# Supplementary Note: Stepwise Design of a Nanobody Against Ferrous Iron Transport Protein A

Target sequence, ferrous iron transport protein A from *Actinomadura* (possibly one domain of it): MTAQTVTEQTTDEPETDKGVATIPGAQLRLGDVIDYPHGPAAITEMAALGYLTDALGPGSVVIKHARRAPRAIAGAQDVQVLLPRPREVA

Starting nanobody sequence: QVQLQESGGGLVQAGGSLRLSCAASGRNAALLTMGWFRQAPGKEREFVAAVNALLGRTYYADSVKGRFTISRDNAKNTVFLQMNSLKPEDTAVYYCAGSDEALEDFYPSDFDYWGKGTQVTVSS

This is the structural model for those sequences.
């Protein structure tokens, strides 16, 4: 009987290899990849609409993914994004 | 989460008018699309009207065009349905519905939030 120091091989799942962060909607950036149940999708466009701030709070945003309808995200809403995140725009 | 509350339903004679209101409350979801569906006894829920706040567009079922007008107060996240020239066929429970997406097609499955409904009864 030999002692094992080797980690057991696990069943790989692609999403766990890169990690996932939970961030508020106010911190989303272009290029962030949201971890949806039906598959991850990158943010290709973002806009702030003034009435969203009045209704939903500061940092609320409209986002767009390729081939999907634009979607509103409240600034305080928790969003799961894949790591690594895109670089901040200077 | 988001809660939708309708008001303004009631009993009215044919040819009359009613104004429905639906207020959205809650802090964690924006509604880019709000609208109305209705359901008469024994019938499927059907689309009535919607407003897409991102595009600034309104949409109506053919059966209500020219008689119903939808409007939205974005600051209050409230949608209104002005119903004129009411007919007995308009009798139904009217449901407010909302989506965080900017919709241009209006199937019930496209909406994530629903009110409890308000009864509209149009007597002949």
């Amino acid at each position: 009987m030999t002692a094992q120091t080797v980690t057991e091989q696990t069943t790989d799942e692609p999403e766990t290899d890169k990690g996932v962060a939970t961030i508020p909607g106010a911190q989303l950036r272009l290029g962030d990849v949201i971890d949806y149940p039906h598959g991850p999708a990158a943010i290709t466009e973002m806009a702030a609409l003034g009435y969203l701030t009045d209704a939903l709070g500061p940092g609320s945003v409209v986002i767009k993914h390729a081939r999907r309808a634009p979607r509103a995200i409240a600034g305080a809403q928790d969003v799961q994004v894949l790591l690594p995140r895109p670089r901040e725009v200077a | 989460q988001v809660q939708l509350q309708e008001s303004g339903g009631g009993l009215v004679q044919a040819g009359g008018s009613l104004r429905l209101s639906c207020a959205a409350s809650g802090r964690n979801a924006a509604l880019l699309t709000m609208g109305w569906f209705r359901q008469a006894p024994g019938k499927e829920r059907e689309f009535v009207a919607a407003v897409n706040a991102l595009l600034g567009r309104t949409y109506y079922a053919d059966s209500v065009k020219g008689r119903f007008t939808i409007s939205r107060d974005n600051a209050k996240n409230t949608v209104f349905l002005q119903m004129n020239s009411l007919k007995p066929e308009d009798t139904a429970v009217y449901y407010c519905a909302g989506s965080d997406e900017a919709l241009e097609d209006f199937y019930p499955s496209d909406f994530d939030y629903w009110g409890k409904g308000t009864q509209v009864t149009v007597s002949s």

Poses and binding effects alike are computed, not measured, and may be mistaken. Residues are numbered sequentially along each chain shown.

The target site combines three kinds of surface. Tyr51, Leu52 and Leu56 lie in helices, Arg71, Ala72 and Ile73 in strands, and Tyr36, Leu49, His65, Arg68, Ala69, Pro70, Ala74, Ala76 and Gln77 in loops. Much of it is nonpolar, with the positive charge of Arg71 in its midst.

In the starting model, the nanobody's first loop (CDR1) places Ala30 against target Leu56 and Ala72, and Leu32 against Arg71 and Ala72. In CDR2, Leu54 rests on Pro70, while framework residue Asn74 touches Tyr51. In CDR3, Asp100 forms a salt bridge with Arg71 and a backbone-to-backbone hydrogen bond with Ala72. Ala102 contacts Pro70 and shares a backbone-to-backbone hydrogen bond with it.

Each candidate below adds its mutations to the best design so far.

## 1. A30Y + E101D

The first candidate joins A30Y in CDR1 to E101D in CDR3. It is less likely to bind than the starting design, by the model, so the starting design stays the best so far. Binder Ala30 sits against target Leu56 and Ala72, while Glu101 only grazes Ala69, Pro70 and Arg71. The model cannot place the new side chains with confidence. Tyr30 is much larger than alanine and may not fit the space; Asp101 keeps the negative charge on a shorter side chain.

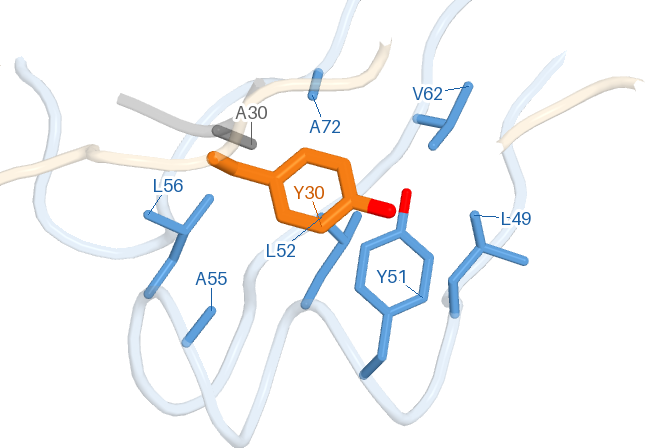
Close-up of A30Y near target Leu56 and Ala72, with the old side chain gray, the new one orange, the target blue, and the variant laid onto the earlier pose. Dashes in these pictures mark polar contacts in a single prediction; the text goes by what most predictions agree on, which may be fewer bonds.

## 2. G26Q + L32F + L54I + D100Q

This candidate changes two CDR1 residues (G26Q, L32F), one in CDR2 (L54I) and one in CDR3 (D100Q). By the model, it is less likely to bind, and the starting design is kept. Gly26 has no steady target contact, but the other three binder residues all have one: Leu32 with Arg71 and Ala72, Leu54 with Pro70, and Asp100 with Arg71 and Ala72. Their replacements have no reliable modelled position. The bulkier ring of Phe32 may suit its spot poorly, though four simultaneous mutations leave the cause open.

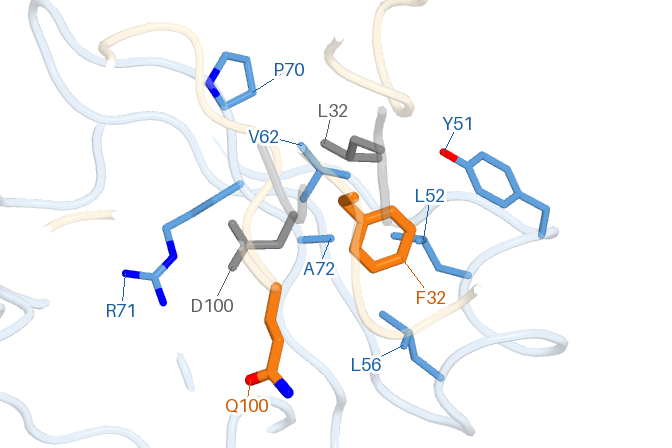
Close-up of L32F and D100Q near target Pro70, Arg71 and Ala72.

## 3. A29S + L32E + L54I + D100N

Here A29S and L32E alter CDR1, L54I alters CDR2 and D100N alters CDR3. The model again rates the result less likely to bind, and the starting design remains in place. Binder Ala29 makes only slight contact with target Leu56, whereas Leu32, Leu54 and Asp100 are established contact residues. None of the new contacts can be read with confidence. Asn100 lacks the charge that lets Asp100 pair with Arg71, which may contribute to the decline.

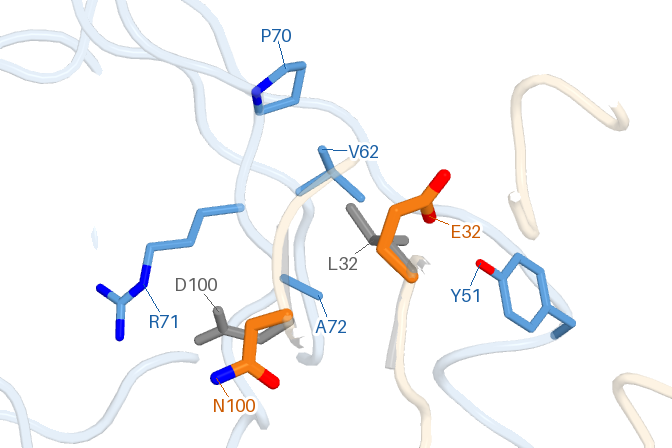
Close-up of L32E and D100N near target Pro70, Arg71 and Ala72, with the variant laid onto the earlier pose.

## 4. N28T + A29V + A30Y + A102H

Three neighboring CDR1 mutations, N28T, A29V and A30Y, are combined with A102H in CDR3. The candidate is less likely to bind, by the model, and the best design so far does not change. Asn28 lightly touches target Ala74, Ala76 and Gln77, and Ala29 lightly touches Leu56. Ala30 and Ala102 make firmer contacts, with Leu56 and Ala72 and with Pro70 respectively. The new arrangement is uncertain, but large rings replacing two small alanines probably crowd the interface.

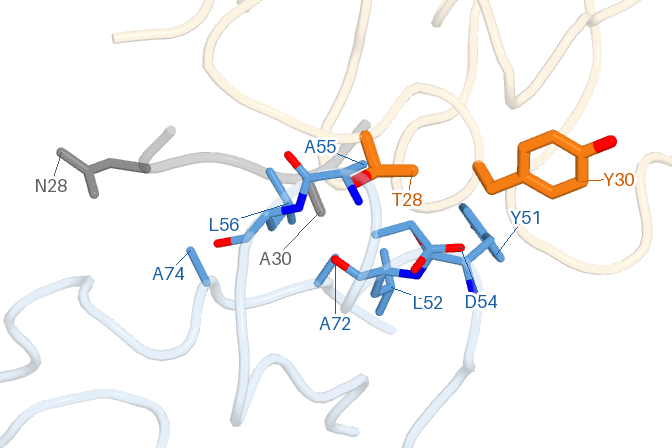
Close-up of N28T and A30Y near target Leu56, Ala72 and Ala74, with the variant laid onto the earlier pose.

## 5. N28Y + L32W

Both mutations, N28Y and L32W, put large aromatic residues into CDR1. This pair is less likely to bind, by the model, and is not carried forward. Before the change, binder Asn28 has only light contact with target Ala74, Ala76 and Gln77, while Leu32 lies against Arg71 and Ala72. Where the new rings settle is unclear. Added bulk is a plausible problem, but the pair does not show which position matters more.

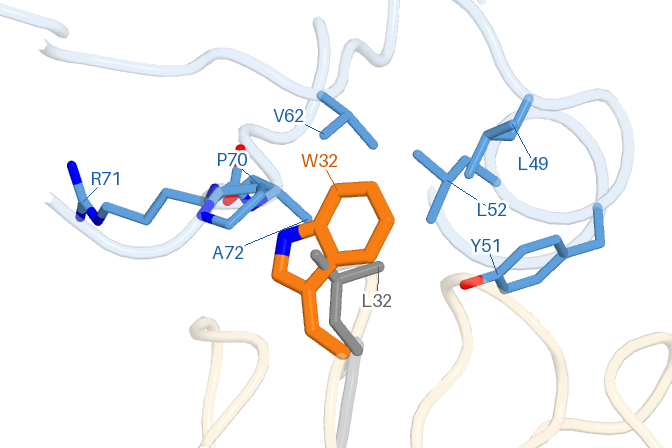
Close-up of L32W near target Pro70, Arg71 and Ala72, with the variant laid onto the earlier pose.

## 6. L54I + D100T

L54I reshapes a nonpolar side chain in CDR2, and D100T replaces an acid in CDR3. The candidate is less likely to bind, by the model, leaving the starting design as the reference. Binder Leu54 contacts target Pro70, and Asp100 contacts Arg71 through both packing and a salt bridge. The contacts after mutation are not dependable. Thr100 is uncharged and cannot replace that salt bridge, a likely but unproven reason for the loss.

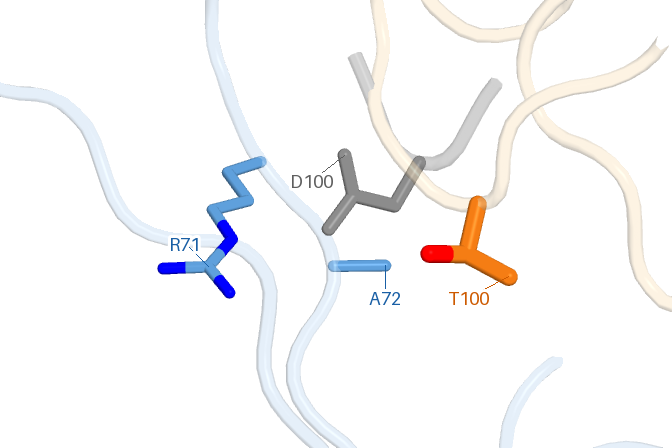
Close-up of D100T beside target Arg71 and Ala72.

## 7. E101L + A102F

Two adjacent CDR3 residues change, through E101L and A102F. The model considers this version less likely to bind, so it is set aside. Glu101 barely reaches target Ala69, Pro70 and Arg71, while its neighbor Ala102 contacts Pro70 and hydrogen bonds to it, backbone to backbone. No trustworthy picture of the new contacts emerges. Phe102 is far larger than alanine and may disturb this close approach to Pro70.

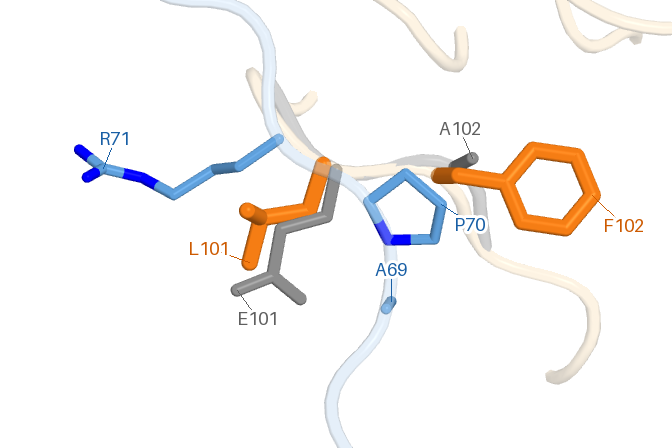
Close-up of E101L and A102F near target Ala69, Pro70 and Arg71, with the variant laid onto the earlier pose.

## 8. A30L + A102T

A30L in CDR1 is paired with A102T in CDR3. By the model, the pair is less likely to bind, and the starting design still leads. Binder Ala30 contacts target Leu56 and Ala72; Ala102 contacts Pro70. The new side chains cannot be positioned confidently. Both are larger than alanine, so tight space may again be the difficulty, even though Leu30 is nonpolar like its surroundings.

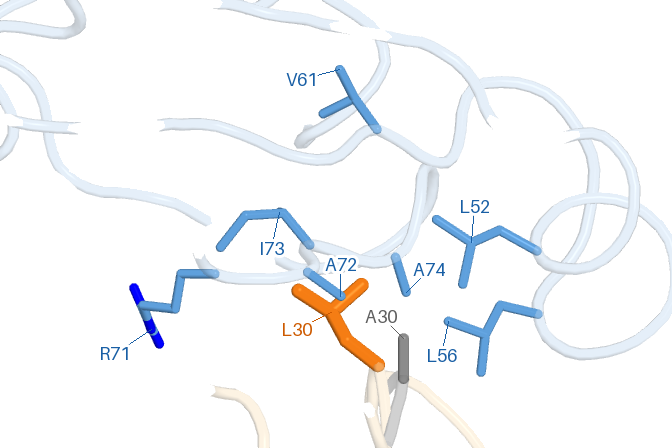
Close-up of A30L near target Leu56 and Ala72, with the variant laid onto the earlier pose.

## 9. L54V + D100G

L54V shortens a CDR2 side chain, and D100G removes one from CDR3. The outcome is a candidate less likely to bind, by the model, and the starting design is retained. Leu54 normally rests on target Pro70, and Asp100 forms the salt bridge with Arg71. The mutated interface is not confidently resolved. Gly100 has no side chain with which to engage Arg71, which probably hurts, although L54V may also play a part.

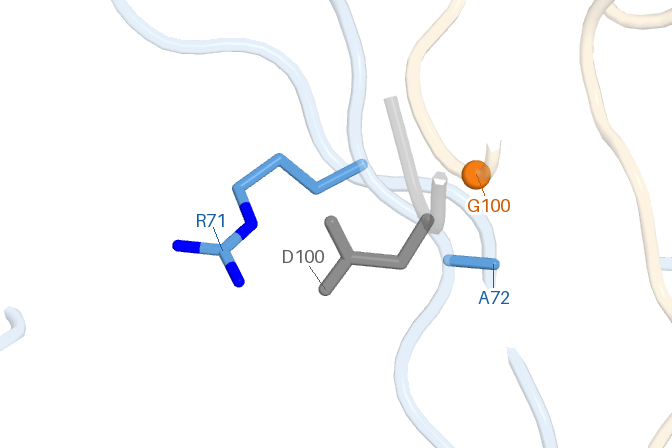
Close-up of D100G beside target Arg71 and Ala72.

## 10. A53W + D100Q

A53W introduces an indole ring in CDR2, and D100Q exchanges an acid for a neutral amide in CDR3. This candidate is more likely to bind, by the model, and becomes the best design so far. Binder Ala53 had only slight contact with target Tyr51; Trp53 packs against it, while Asn74 loses its own contact there. Gln100 gives up the salt bridge with Arg71 but still packs on it, keeps the backbone-to-backbone hydrogen bond with Ala72, and adds one from its side chain to the Ala72 backbone. Glu101 now forms a salt bridge with Arg71, which may offset the lost charge at position 100.

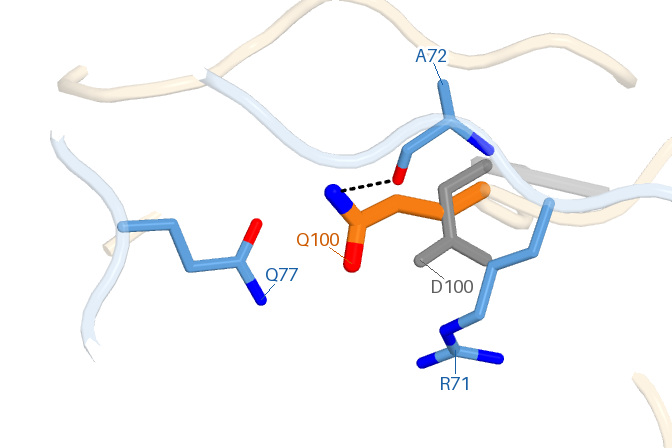
Close-up of D100Q near target Arg71, Ala72 and Gln77.

## 11. W53R + Q100R

W53R and Q100R place arginines at the two positions just changed. The candidate is less likely to bind, by the model, so Trp53 and Gln100 stay. In the best design so far, binder Trp53 packs on target Tyr51, and Gln100 packs on Arg71 and hydrogen bonds to Ala72. The arginines' contacts remain uncertain. Arg100 brings a positive charge close to the positive Arg71, so repulsion is a reasonable inference.

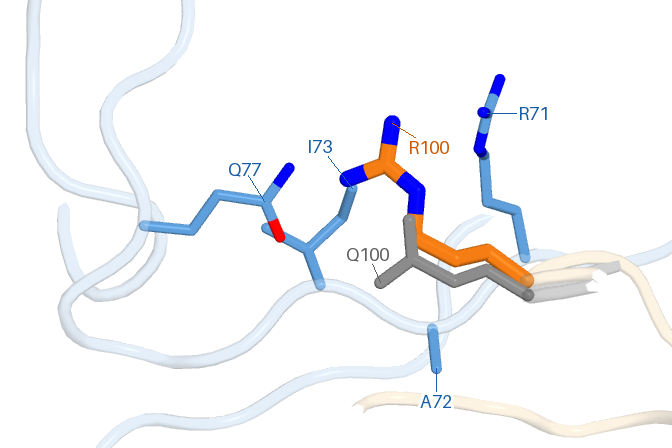
Close-up of Q100R near target Arg71, Ala72 and Gln77.

## 12. A29V + D112E

A29V slightly enlarges a CDR1 residue, and D112E lengthens an acid in CDR3. Together they are more likely to bind, by the model, and this version becomes the best design so far. Val29 moves from grazing target Leu56 to grazing Ala74 and Gln77. Asp112 had little contact with Arg71, whereas Glu112 forms a salt bridge with it, perhaps because its side chain is longer. Binder Asn28 also gains contact with Ala76, although Trp53 loses contact with Tyr51 and Leu54 with Val62.

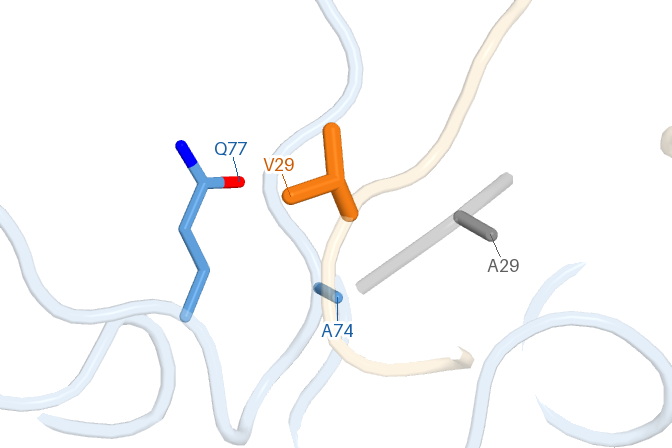
Close-up of A29V near target Ala74 and Gln77, with the old binder laid onto the new pose.

## 13. N28G + A30I + W53F + A102L

N28G and A30I alter CDR1, W53F alters CDR2 and A102L alters CDR3. This combination is far less likely to bind, by the model, and is not adopted. Binder Asn28 touches target Ala76, Ala30 touches Leu56 and Ala72, Trp53 now packs on Leu52, Ala55 and Leu56, and Ala102 contacts Pro70. No reliable contacts can be assigned to the replacements. Larger side chains at both alanine positions may cause crowding, but the four effects cannot be separated.

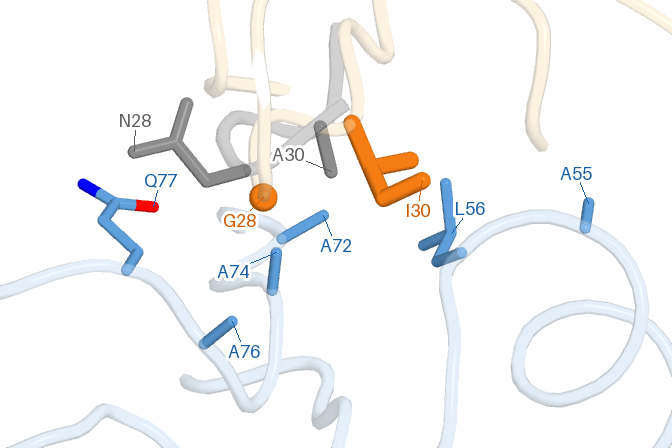
Close-up of N28G and A30I near target Leu56, Ala72, Ala76 and Gln77, with the variant laid onto the earlier pose.

## 14. L32Q + L54D

L32Q and L54D replace two nonpolar leucines, one in CDR1 and one in CDR2, with polar or charged residues. The result is far less likely to bind, by the model, and both leucines are kept. Leu32 lies against target Arg71 and Ala72, and Leu54 against Pro70. The replacements have no dependable placement. An acid facing nonpolar Pro70 is probably unfavorable, though the share owed to each mutation is unknown.

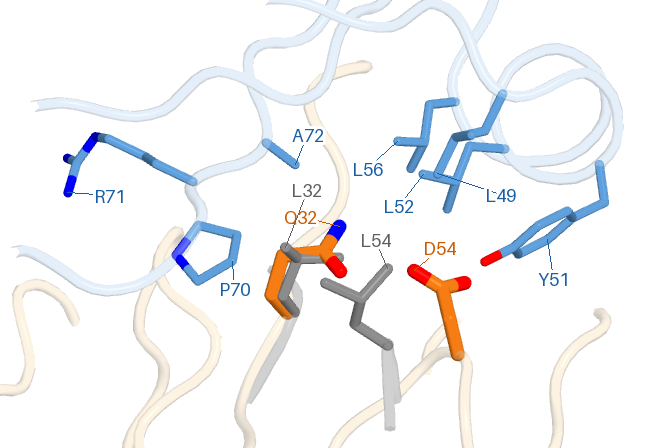
Close-up of L32Q and L54D near target Pro70, Arg71 and Ala72, with the variant laid onto the earlier pose.

## 15. G56D + S99T + E101W + Y107R

G56D falls in CDR2, while S99T, E101W and Y107R fall in CDR3. This set is more likely to bind, by the model, and becomes the best design so far. Binder residues 56, 99 and 107 have no steady target contact before or after. Glu101 packs on and forms a salt bridge with target Arg71; Trp101 instead spreads over Tyr36, His65, Arg68, Ala69 and Arg71. That broad aromatic contact may explain the gain, but the other three mutations are not tested separately.

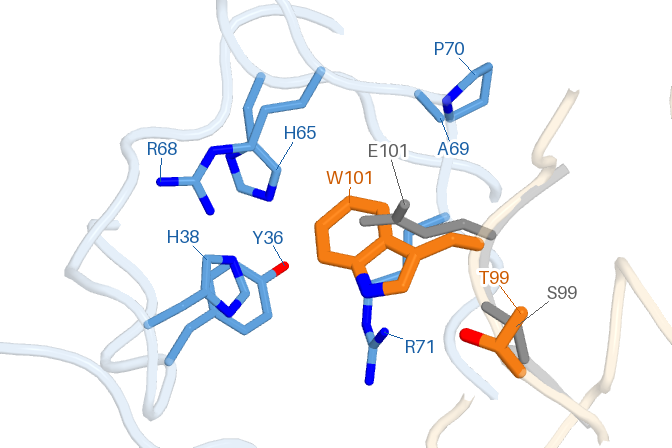
Close-up of S99T and E101W near target Tyr36, His65, Arg68, Ala69 and Arg71.

## 16. N28V + W53L + L54F + W101Y

N28V changes CDR1, W53L and L54F change CDR2, and W101Y changes CDR3. The candidate is far less likely to bind, by the model, so the previous design stands. Val28 only grazes target Ala74 and Gln77, Leu53 keeps Leu52 but loses Tyr51, and Tyr101 keeps only Ala69 and Arg71. The salt bridge from Glu112 to Arg71 also disappears. Phe54 does gain contacts with Leu49 and Val62, along with a hydrogen bond from its backbone to Tyr51, and binder Ala30 and Asn74 gain contacts with Ala74 and Ala55. These gains apparently do not make up for the smaller side chains at positions 53 and 101.

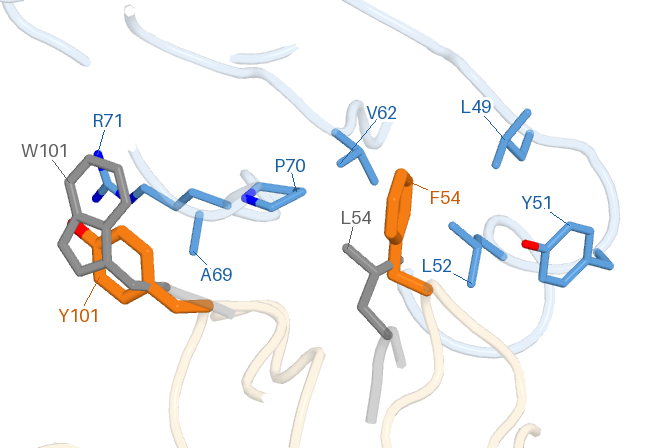
Close-up of L54F and W101Y near target Leu49, Tyr51, Val62, Ala69, Pro70 and Arg71.

## Overall best design

The best design overall is candidate 15, which combines A29V, A53W, G56D, S99T, D100Q, E101W, Y107R and D112E. It is far more likely to bind than the starting design, by the model, and its predicted interface is confident.

Final nanobody sequence: QVQLQESGGGLVQAGGSLRLSCAASGRNVALLTMGWFRQAPGKEREFVAAVNWLLDRTYYADSVKGRFTISRDNAKNTVFLQMNSLKPEDTAVYYCAGTQWALEDFRPSDFEYWGKGTQVTVSS

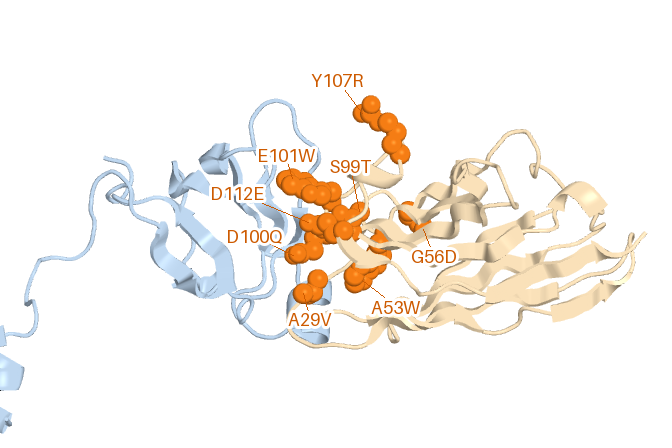
The whole final complex, with the target pale blue, the binder pale orange, and the side chains that differ from the start shown as orange spheres.

## What this target wants from a binder

The predictions favor a binder that covers the nonpolar surface closely while giving Arg71 a negatively charged partner. In the final model that partner is binder Glu112. Gln100 complements it by packing on Arg71 and hydrogen bonding to Arg71, Gln77 and the Ala72 backbone. Asn, Thr, Gly and Arg at position 100 appear only in losing combinations, but Gln also appears in one, so its value may depend on the rest of the interface.

Large aromatic residues look useful at two positions: Trp53 over target Tyr51 and Leu52, and Trp101 across Tyr36, His65, Arg68, Ala69 and Arg71. Smaller aromatic replacements, Phe53 and Tyr101, occur only in losing sets, so an aromatic ring alone may not be enough.

Elsewhere, the predictions favor restraint. Small alanines at binder positions 30 and 102 suit the close contacts with Leu56 and Pro70, and every larger replacement tried there belongs to a losing candidate. Leu32 and Leu54 are also best left as nonpolar leucines: polar, charged and differently shaped substitutes all occur in losing sets. Asn28, beside Ala76 and Gln77, follows the same pattern.

The main things to avoid are bulk at the alanine positions, polar or acidic groups facing Pro70, and added positive charge near Arg71. These remain cautious lessons, because every candidate combines several mutations and no position is tested alone. The contributions of Val29, Asp56, Thr99 and Arg107 are especially unclear, since they make little or no steady contact with the target.